Nanobody design against a bacterial NIPSNAP domain-containing protein

This site on a bacterial NIPSNAP domain-containing protein mixes acidic, basic and nonpolar side chains across helices, strands and loops. A binder has to cover such a surface while giving partners to the polar groups that it takes out of water.

Target sequence: MFYELRQYKIIDGKMEAFVELMETEIIPFQVGKGMVITGSFRGQDDSTTYVWMRRFNSEAEREQLYAAVYESDEWKTSFAPRVGELMDREGINVQRIVPTPRSVTQ

Starting nanobody (VHH): EVQLVESGGGLVQPGGSLTLSCAASGFTFSKAYMAWYRQAPGKKRELVAAIIDLGVPNYMDSVKGRFTISRDNAKNSVYLQMNSLRAEDTAVYYCARISYYDFGILSWGQGTLVTVSS

All structures and binding changes here come from computation, not from experiment. Numbering runs sequentially along each chain and follows no antibody scheme.

At the start, the binder's CDR2 lies against target K76, P81 and E85, its CDR3 reaches from target Y66 and Y70 to R89, and its framework meets target E90. Each mutant is compared with the parent, the best design so far.

1. Y to N at position 59, in CDR2, is predicted to diminish binding. The tyrosine only grazes target E85, yet with asparagine the model cannot place the binder reliably. So slight a contact does not explain the loss, and the starting design remains the parent.

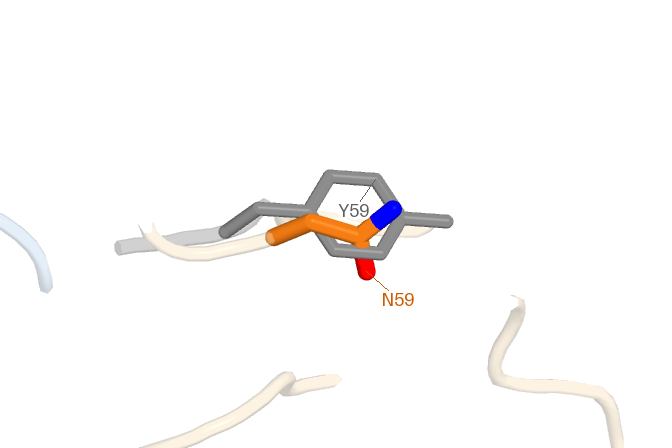
Y to N at position 59, with the old side chain gray and the new one orange; target residues, blue in close-ups, are too distant to be drawn here. These views use one predicted model apiece and draw its polar contacts as dashes; the description keeps to bonds found in a majority of the models.

2. N to S at position 58, in CDR2, leaves predicted affinity about the same. Asparagine rests against target P81 and E85, while the shorter serine only just reaches them. The looser fit appears tolerable but brings no gain, so N58 stays.

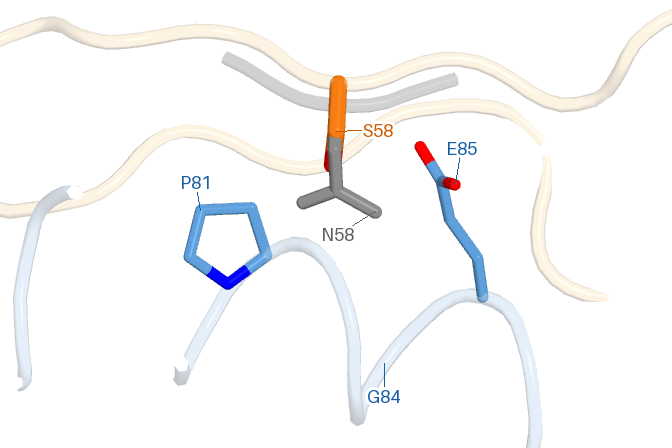
N to S at position 58, with target P81, G84 and E85.

3. For D to S at position 102, in CDR3, the predicted effect is negative. The aspartate makes marginal contact with target R6 and I92, and the serine mutant has no dependable bound structure. A negative charge near R6 may help even without a close pairing. The parent keeps D102.

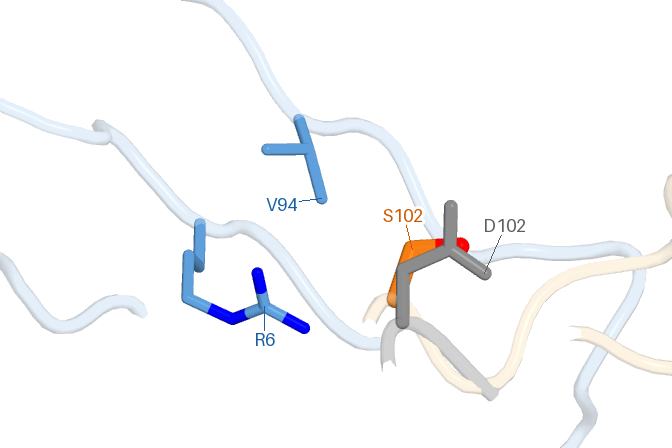
D to S at position 102, with target R6 and V94.

4. With Y to D at position 33, in CDR1, the mutant is predicted to bind worse. The tyrosine sits at the edge of target W75, K76 and A80, and with aspartate the binder's placement becomes uncertain. Although K76 offers an opposite charge, the aromatic ring seems more useful here and is retained.

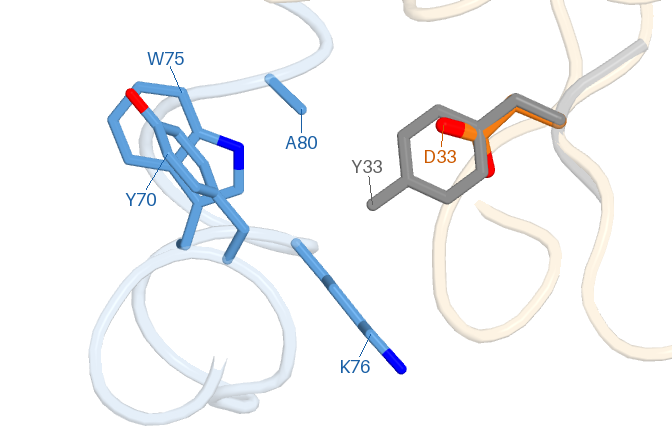
Y to D at position 33, laid onto the parent's pose, with target Y70, W75, K76 and A80.

5. Predicted affinity decreases with I to L at position 105, in CDR3. Isoleucine lies against target R89, whereas leucine yields no convincing complex. The two are alike in size and hydrophobicity, which suggests that the position of the branch matters. I105 stays.

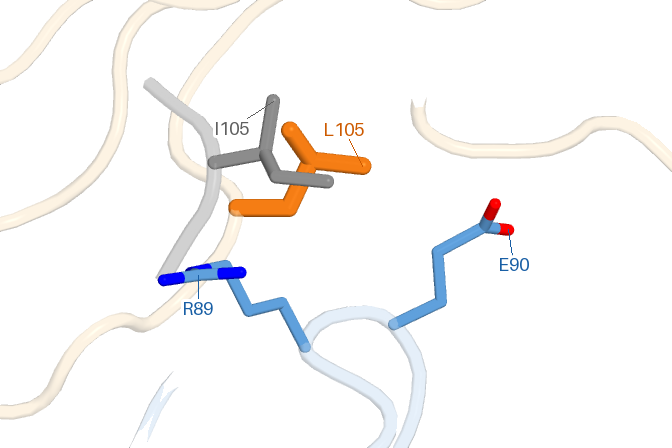
I to L at position 105, with target R89 and E90.

6. G to K at position 104, in CDR3, has an essentially neutral predicted effect. Glycine brushes target R89 and I92, while lysine lies against I92 and V94. Elsewhere, binder K64 gains a salt bridge to target E85. The cost of confining a flexible, charged side chain may offset these contacts, and the replacement is not kept.

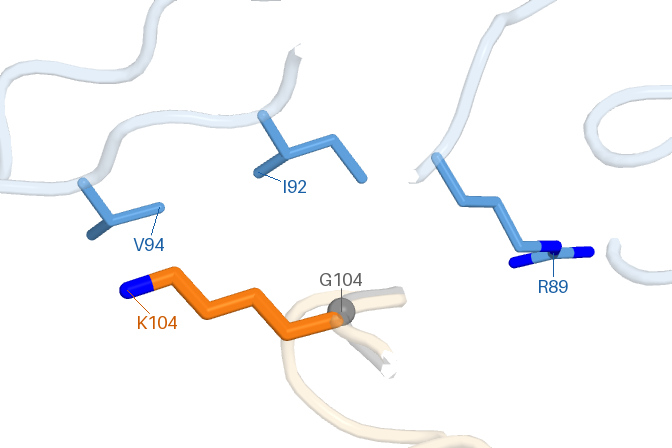
G to K at position 104, with target R89, I92 and V94.

7. Y to V at position 33 makes the nanobody less likely to bind, by the model. The light contacts with target W75, K76 and A80 give way to an uncertain complex. Since neither aspartate nor valine substitutes for tyrosine, its bulk may support the binding loops. The parent is unchanged.

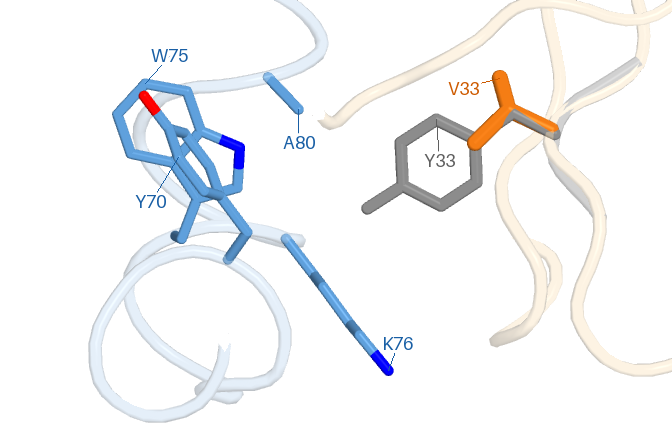
Y to V at position 33, laid onto the parent's pose, with target Y70, W75, K76 and A80.

8. I to S at position 105 is predicted to diminish binding. With a small polar residue replacing the isoleucine that meets target R89, the model finds no trustworthy arrangement. Together with the leucine result, this points to a need for a particular nonpolar shape, and I105 is retained.

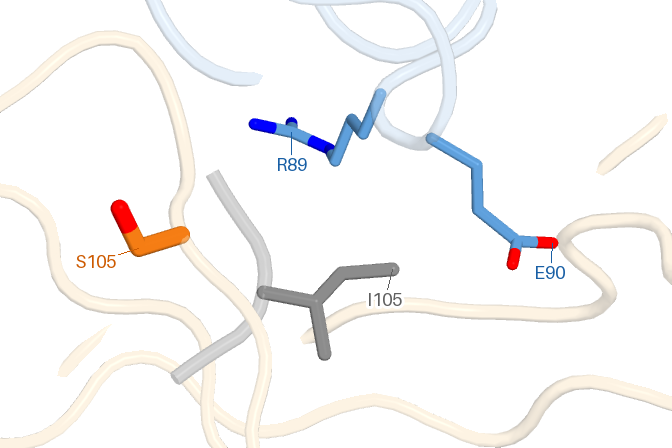
I to S at position 105, laid onto the parent's pose, with target R89 and E90.

9. Y to R at position 101, in CDR3, is predicted to boost binding. Tyrosine leans on target Y66 and Y70. Arginine keeps the Y66 contact and adds salt bridges to target E63 and E71. It probably suits this helical patch because it can lie along an aromatic ring while pairing with nearby carboxylates. This mutant becomes the parent.

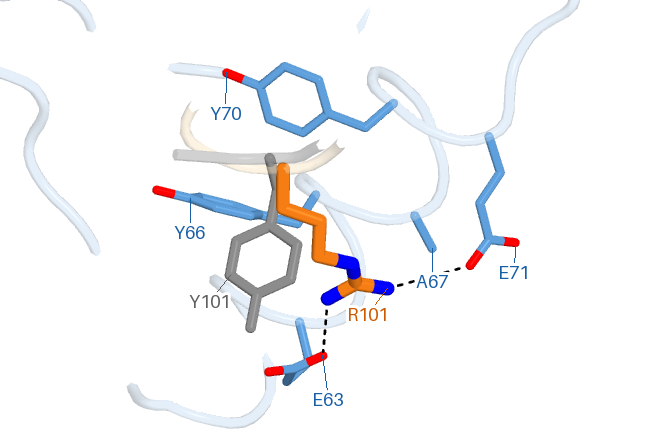
Y to R at position 101, with target E63, Y66, A67, Y70 and E71.

10. G to K at position 104, now alongside binder R101, makes no appreciable difference to predicted affinity. Glycine is only just in reach of target I92, and lysine again settles against I92 and V94. The added contact pays off in neither parent, so G104 stays.

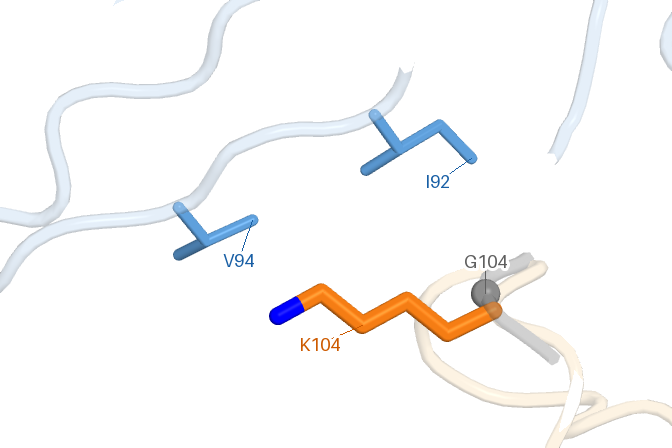
G to K at position 104, with target I92 and V94.

11. With L to K at position 54, in CDR2, the mutant is predicted to bind about as well as the parent. Lysine preserves leucine's contact with target K76 and adds a salt bridge to target D73. The cost of shedding water, or the nearby positive charge of K76, may cancel the benefit. L54 is retained.

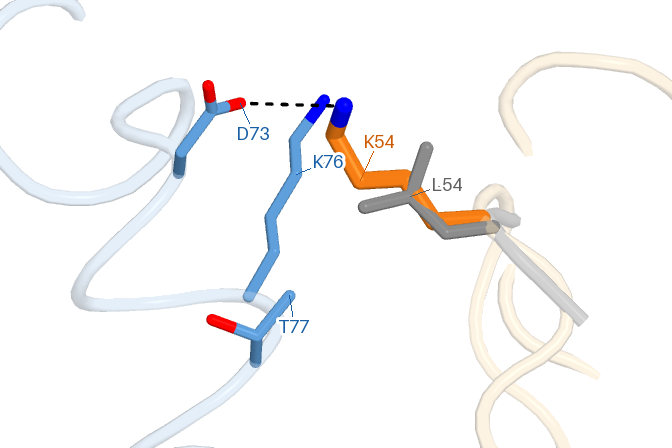
L to K at position 54, with target D73, K76 and T77.

12. The predicted effect of R to Q at position 101 is negative. Glutamine still touches target Y66, but the salt bridges to E63 and E71 disappear, and binder F103 loses contact with target M87. Neutral tyrosine and glutamine both fall short of arginine, which supports a role for its charge. R101 stays.

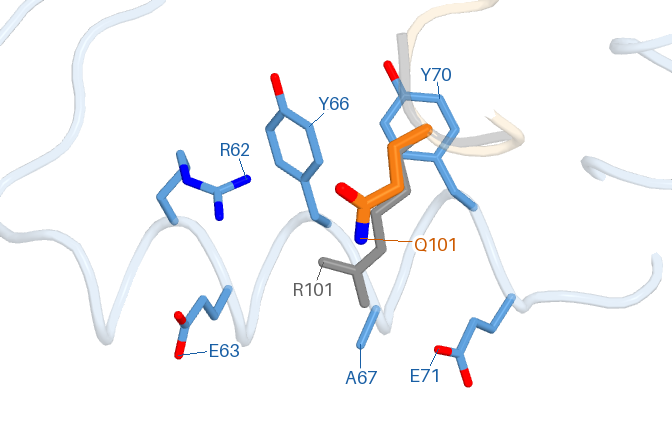
R to Q at position 101, with target R62, E63, Y66, A67, Y70 and E71.

13. With L to W at position 54, predicted affinity decreases. Leucine meets target K76, whereas tryptophan spreads over D73, K76 and T77, and binder Y100 gains a hydrogen bond to target E71. These contacts do not account for the loss, though a bulky ring may cover polar groups without satisfying them. The replacement is dropped.

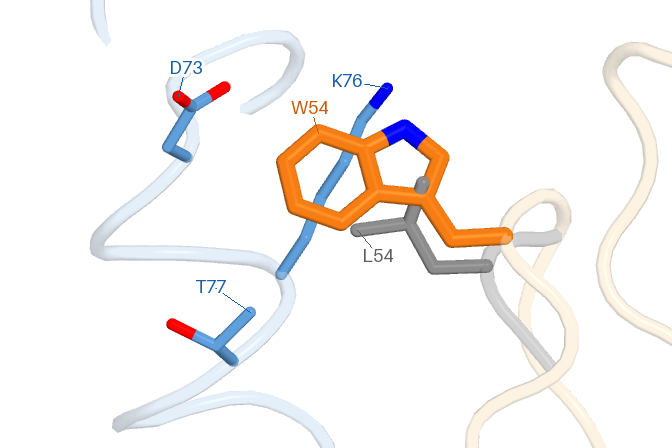
L to W at position 54, with target D73, K76 and T77.

14. F to D at position 103, in CDR3, gives a mutant that is predicted to bind better. Phenylalanine nestles among target Y8, W75, V83 and M87, with a backbone hydrogen bond to R89. Aspartate trades all of this for a salt bridge to target R6. Binder R101 also gains a backbone hydrogen bond to R6, and binder D102 a salt bridge to target R89. The loop seems to resettle into a polar network that outweighs the lost packing. This is the new parent, carrying R101 and D103.

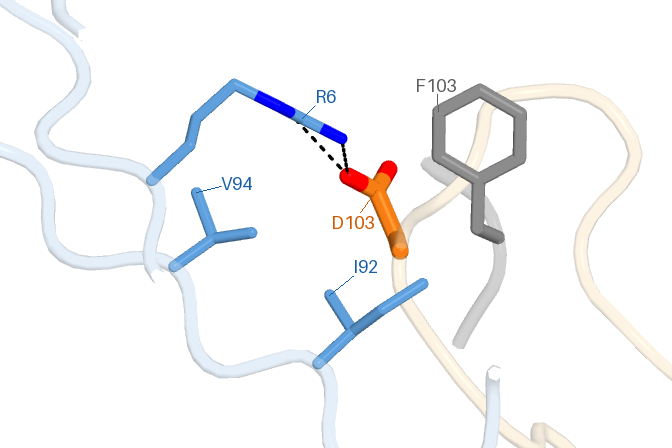
F to D at position 103, with the old binder laid onto the new pose beside target R6, I92 and V94.

15. N to G at position 58 is predicted to diminish binding. In this parent asparagine rests on target E85, while glycine merely skims P81. Serine is tolerated in the starting design, so the position may need at least a small side chain, for contact or to limit backbone flexibility. N58 stays.

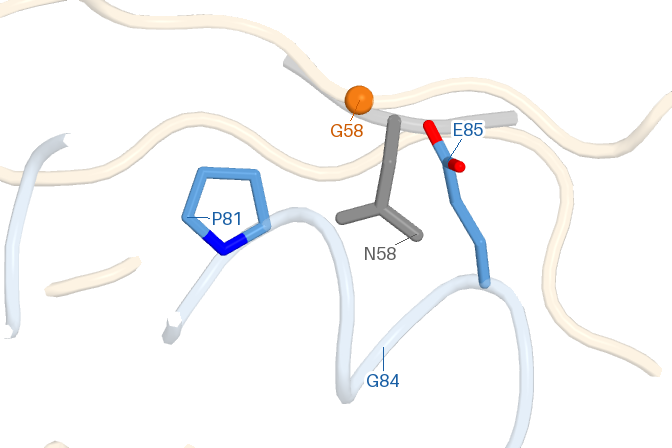
N to G at position 58, with target P81, G84 and E85.

16. With I to T at position 52, in CDR2, predicted affinity increases greatly. Isoleucine contacts target K76, whereas threonine sits against P81. Binder V56 now reaches target T77, and framework Y37 meets target E90. Threonine is also beta-branched but is smaller and more polar, which may let the binder seat more snugly against the helical surface. T52 joins R101 and D103 in the parent.

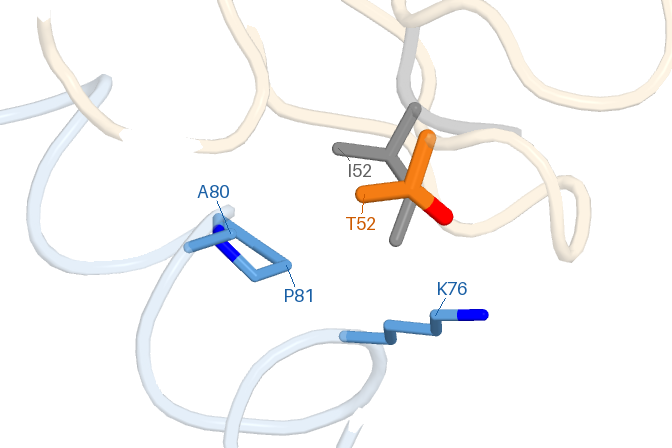
I to T at position 52, with target K76, A80 and P81.

17. D to W at position 102 leaves predicted binding roughly unchanged. The backbone hydrogen bond to target R6 survives, and the salt bridge to R89 gives way to packing against W75, A80, V83, M87, R89 and I92. Binder R45 gains packing against target E90, and binder Y59 and S99 gain backbone hydrogen bonds to target E85 and R89, respectively. However, binder T52 leaves target P81, and binder R101 loses its backbone bond to R6. Gains and losses appear to balance, and D102 stays.

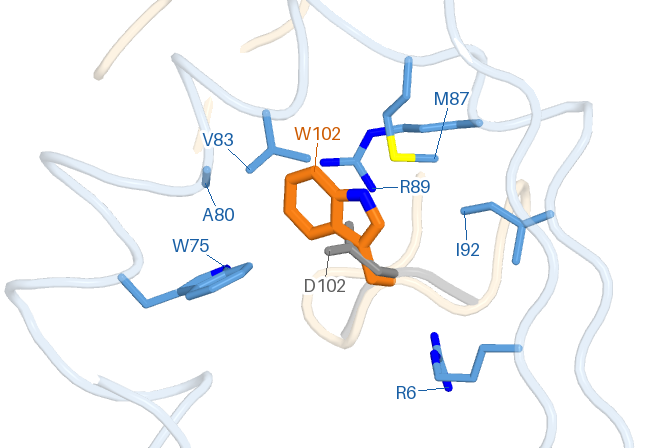
D to W at position 102, with target R6, W75, A80, V83, M87, R89 and I92.

18. I to A at position 105 has a negative predicted effect. Isoleucine lies against target R89 and E90, while alanine holds no lasting contact. Binder Y37 also loses target E90, and binder R101 and D103 lose their bonds to target R6. I105 thus appears to brace the surrounding interface, and it is kept.

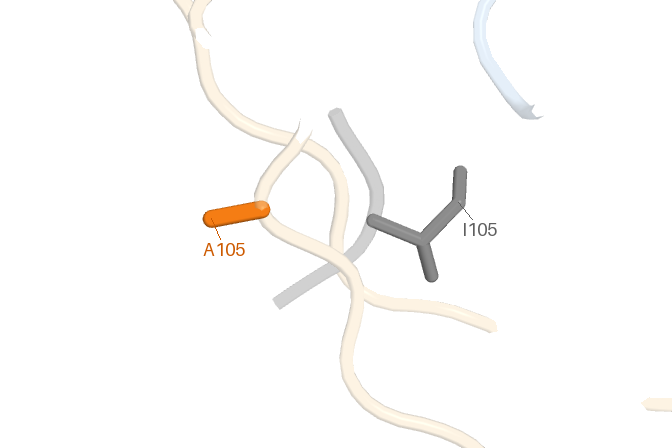
I to A at position 105, with the old binder laid onto the new pose and no target residue near enough to be drawn.

The best design overall is mutant 16, which combines I to T at position 52, Y to R at position 101 and F to D at position 103. It is predicted to bind far better than the starting nanobody, and its interface is modelled with confidence.

Final sequence: EVQLVESGGGLVQPGGSLTLSCAASGFTFSKAYMAWYRQAPGKKRELVAAITDLGVPNYMDSVKGRFTISRDNAKNSVYLQMNSLRAEDTAVYYCARISYRDDGILSWGQGTLVTVSS

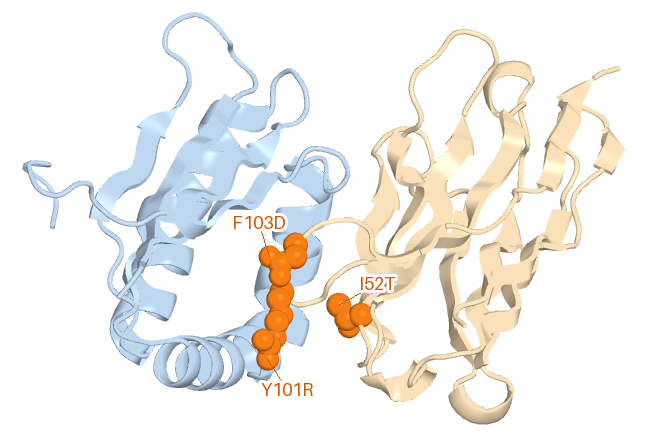
The final complex, with the target pale blue, the binder pale orange and the side chains that differ from the start as orange spheres.

Against this target, the predictions favor a CDR3 whose charges match the local surface: arginine at 101 beside target E63, Y66 and Y70, and aspartates at 102 and 103 facing target R89 and R6. They also favor isoleucine at 105, against target R89 and E90. In CDR2 they prefer the compact threonine at 52, against target P81, with a small polar residue at 58 and leucine or lysine at 54. In CDR1, tyrosine at 33 is preferred, next to target A80.

Modelled salt bridges from binder R45, D53, D61 and K64 to target E90, K76, K14 and E85, respectively, extend the interface, though no mutant tests them. The charge match is incomplete, since binder K44 lies near target K9 and binder R101 near target R62.

The predictions argue against replacing Y33 or Y59 with the smaller residues tried, and against tryptophan at 54, glycine at 58, glutamine at 101, serine at 102, and leucine, serine or alanine at 105. Extra contact alone, as with lysine at 104 or tryptophan at 102, brings no predicted gain. What the model favors is well-placed charge, supported by side chains whose size and shape fit the site.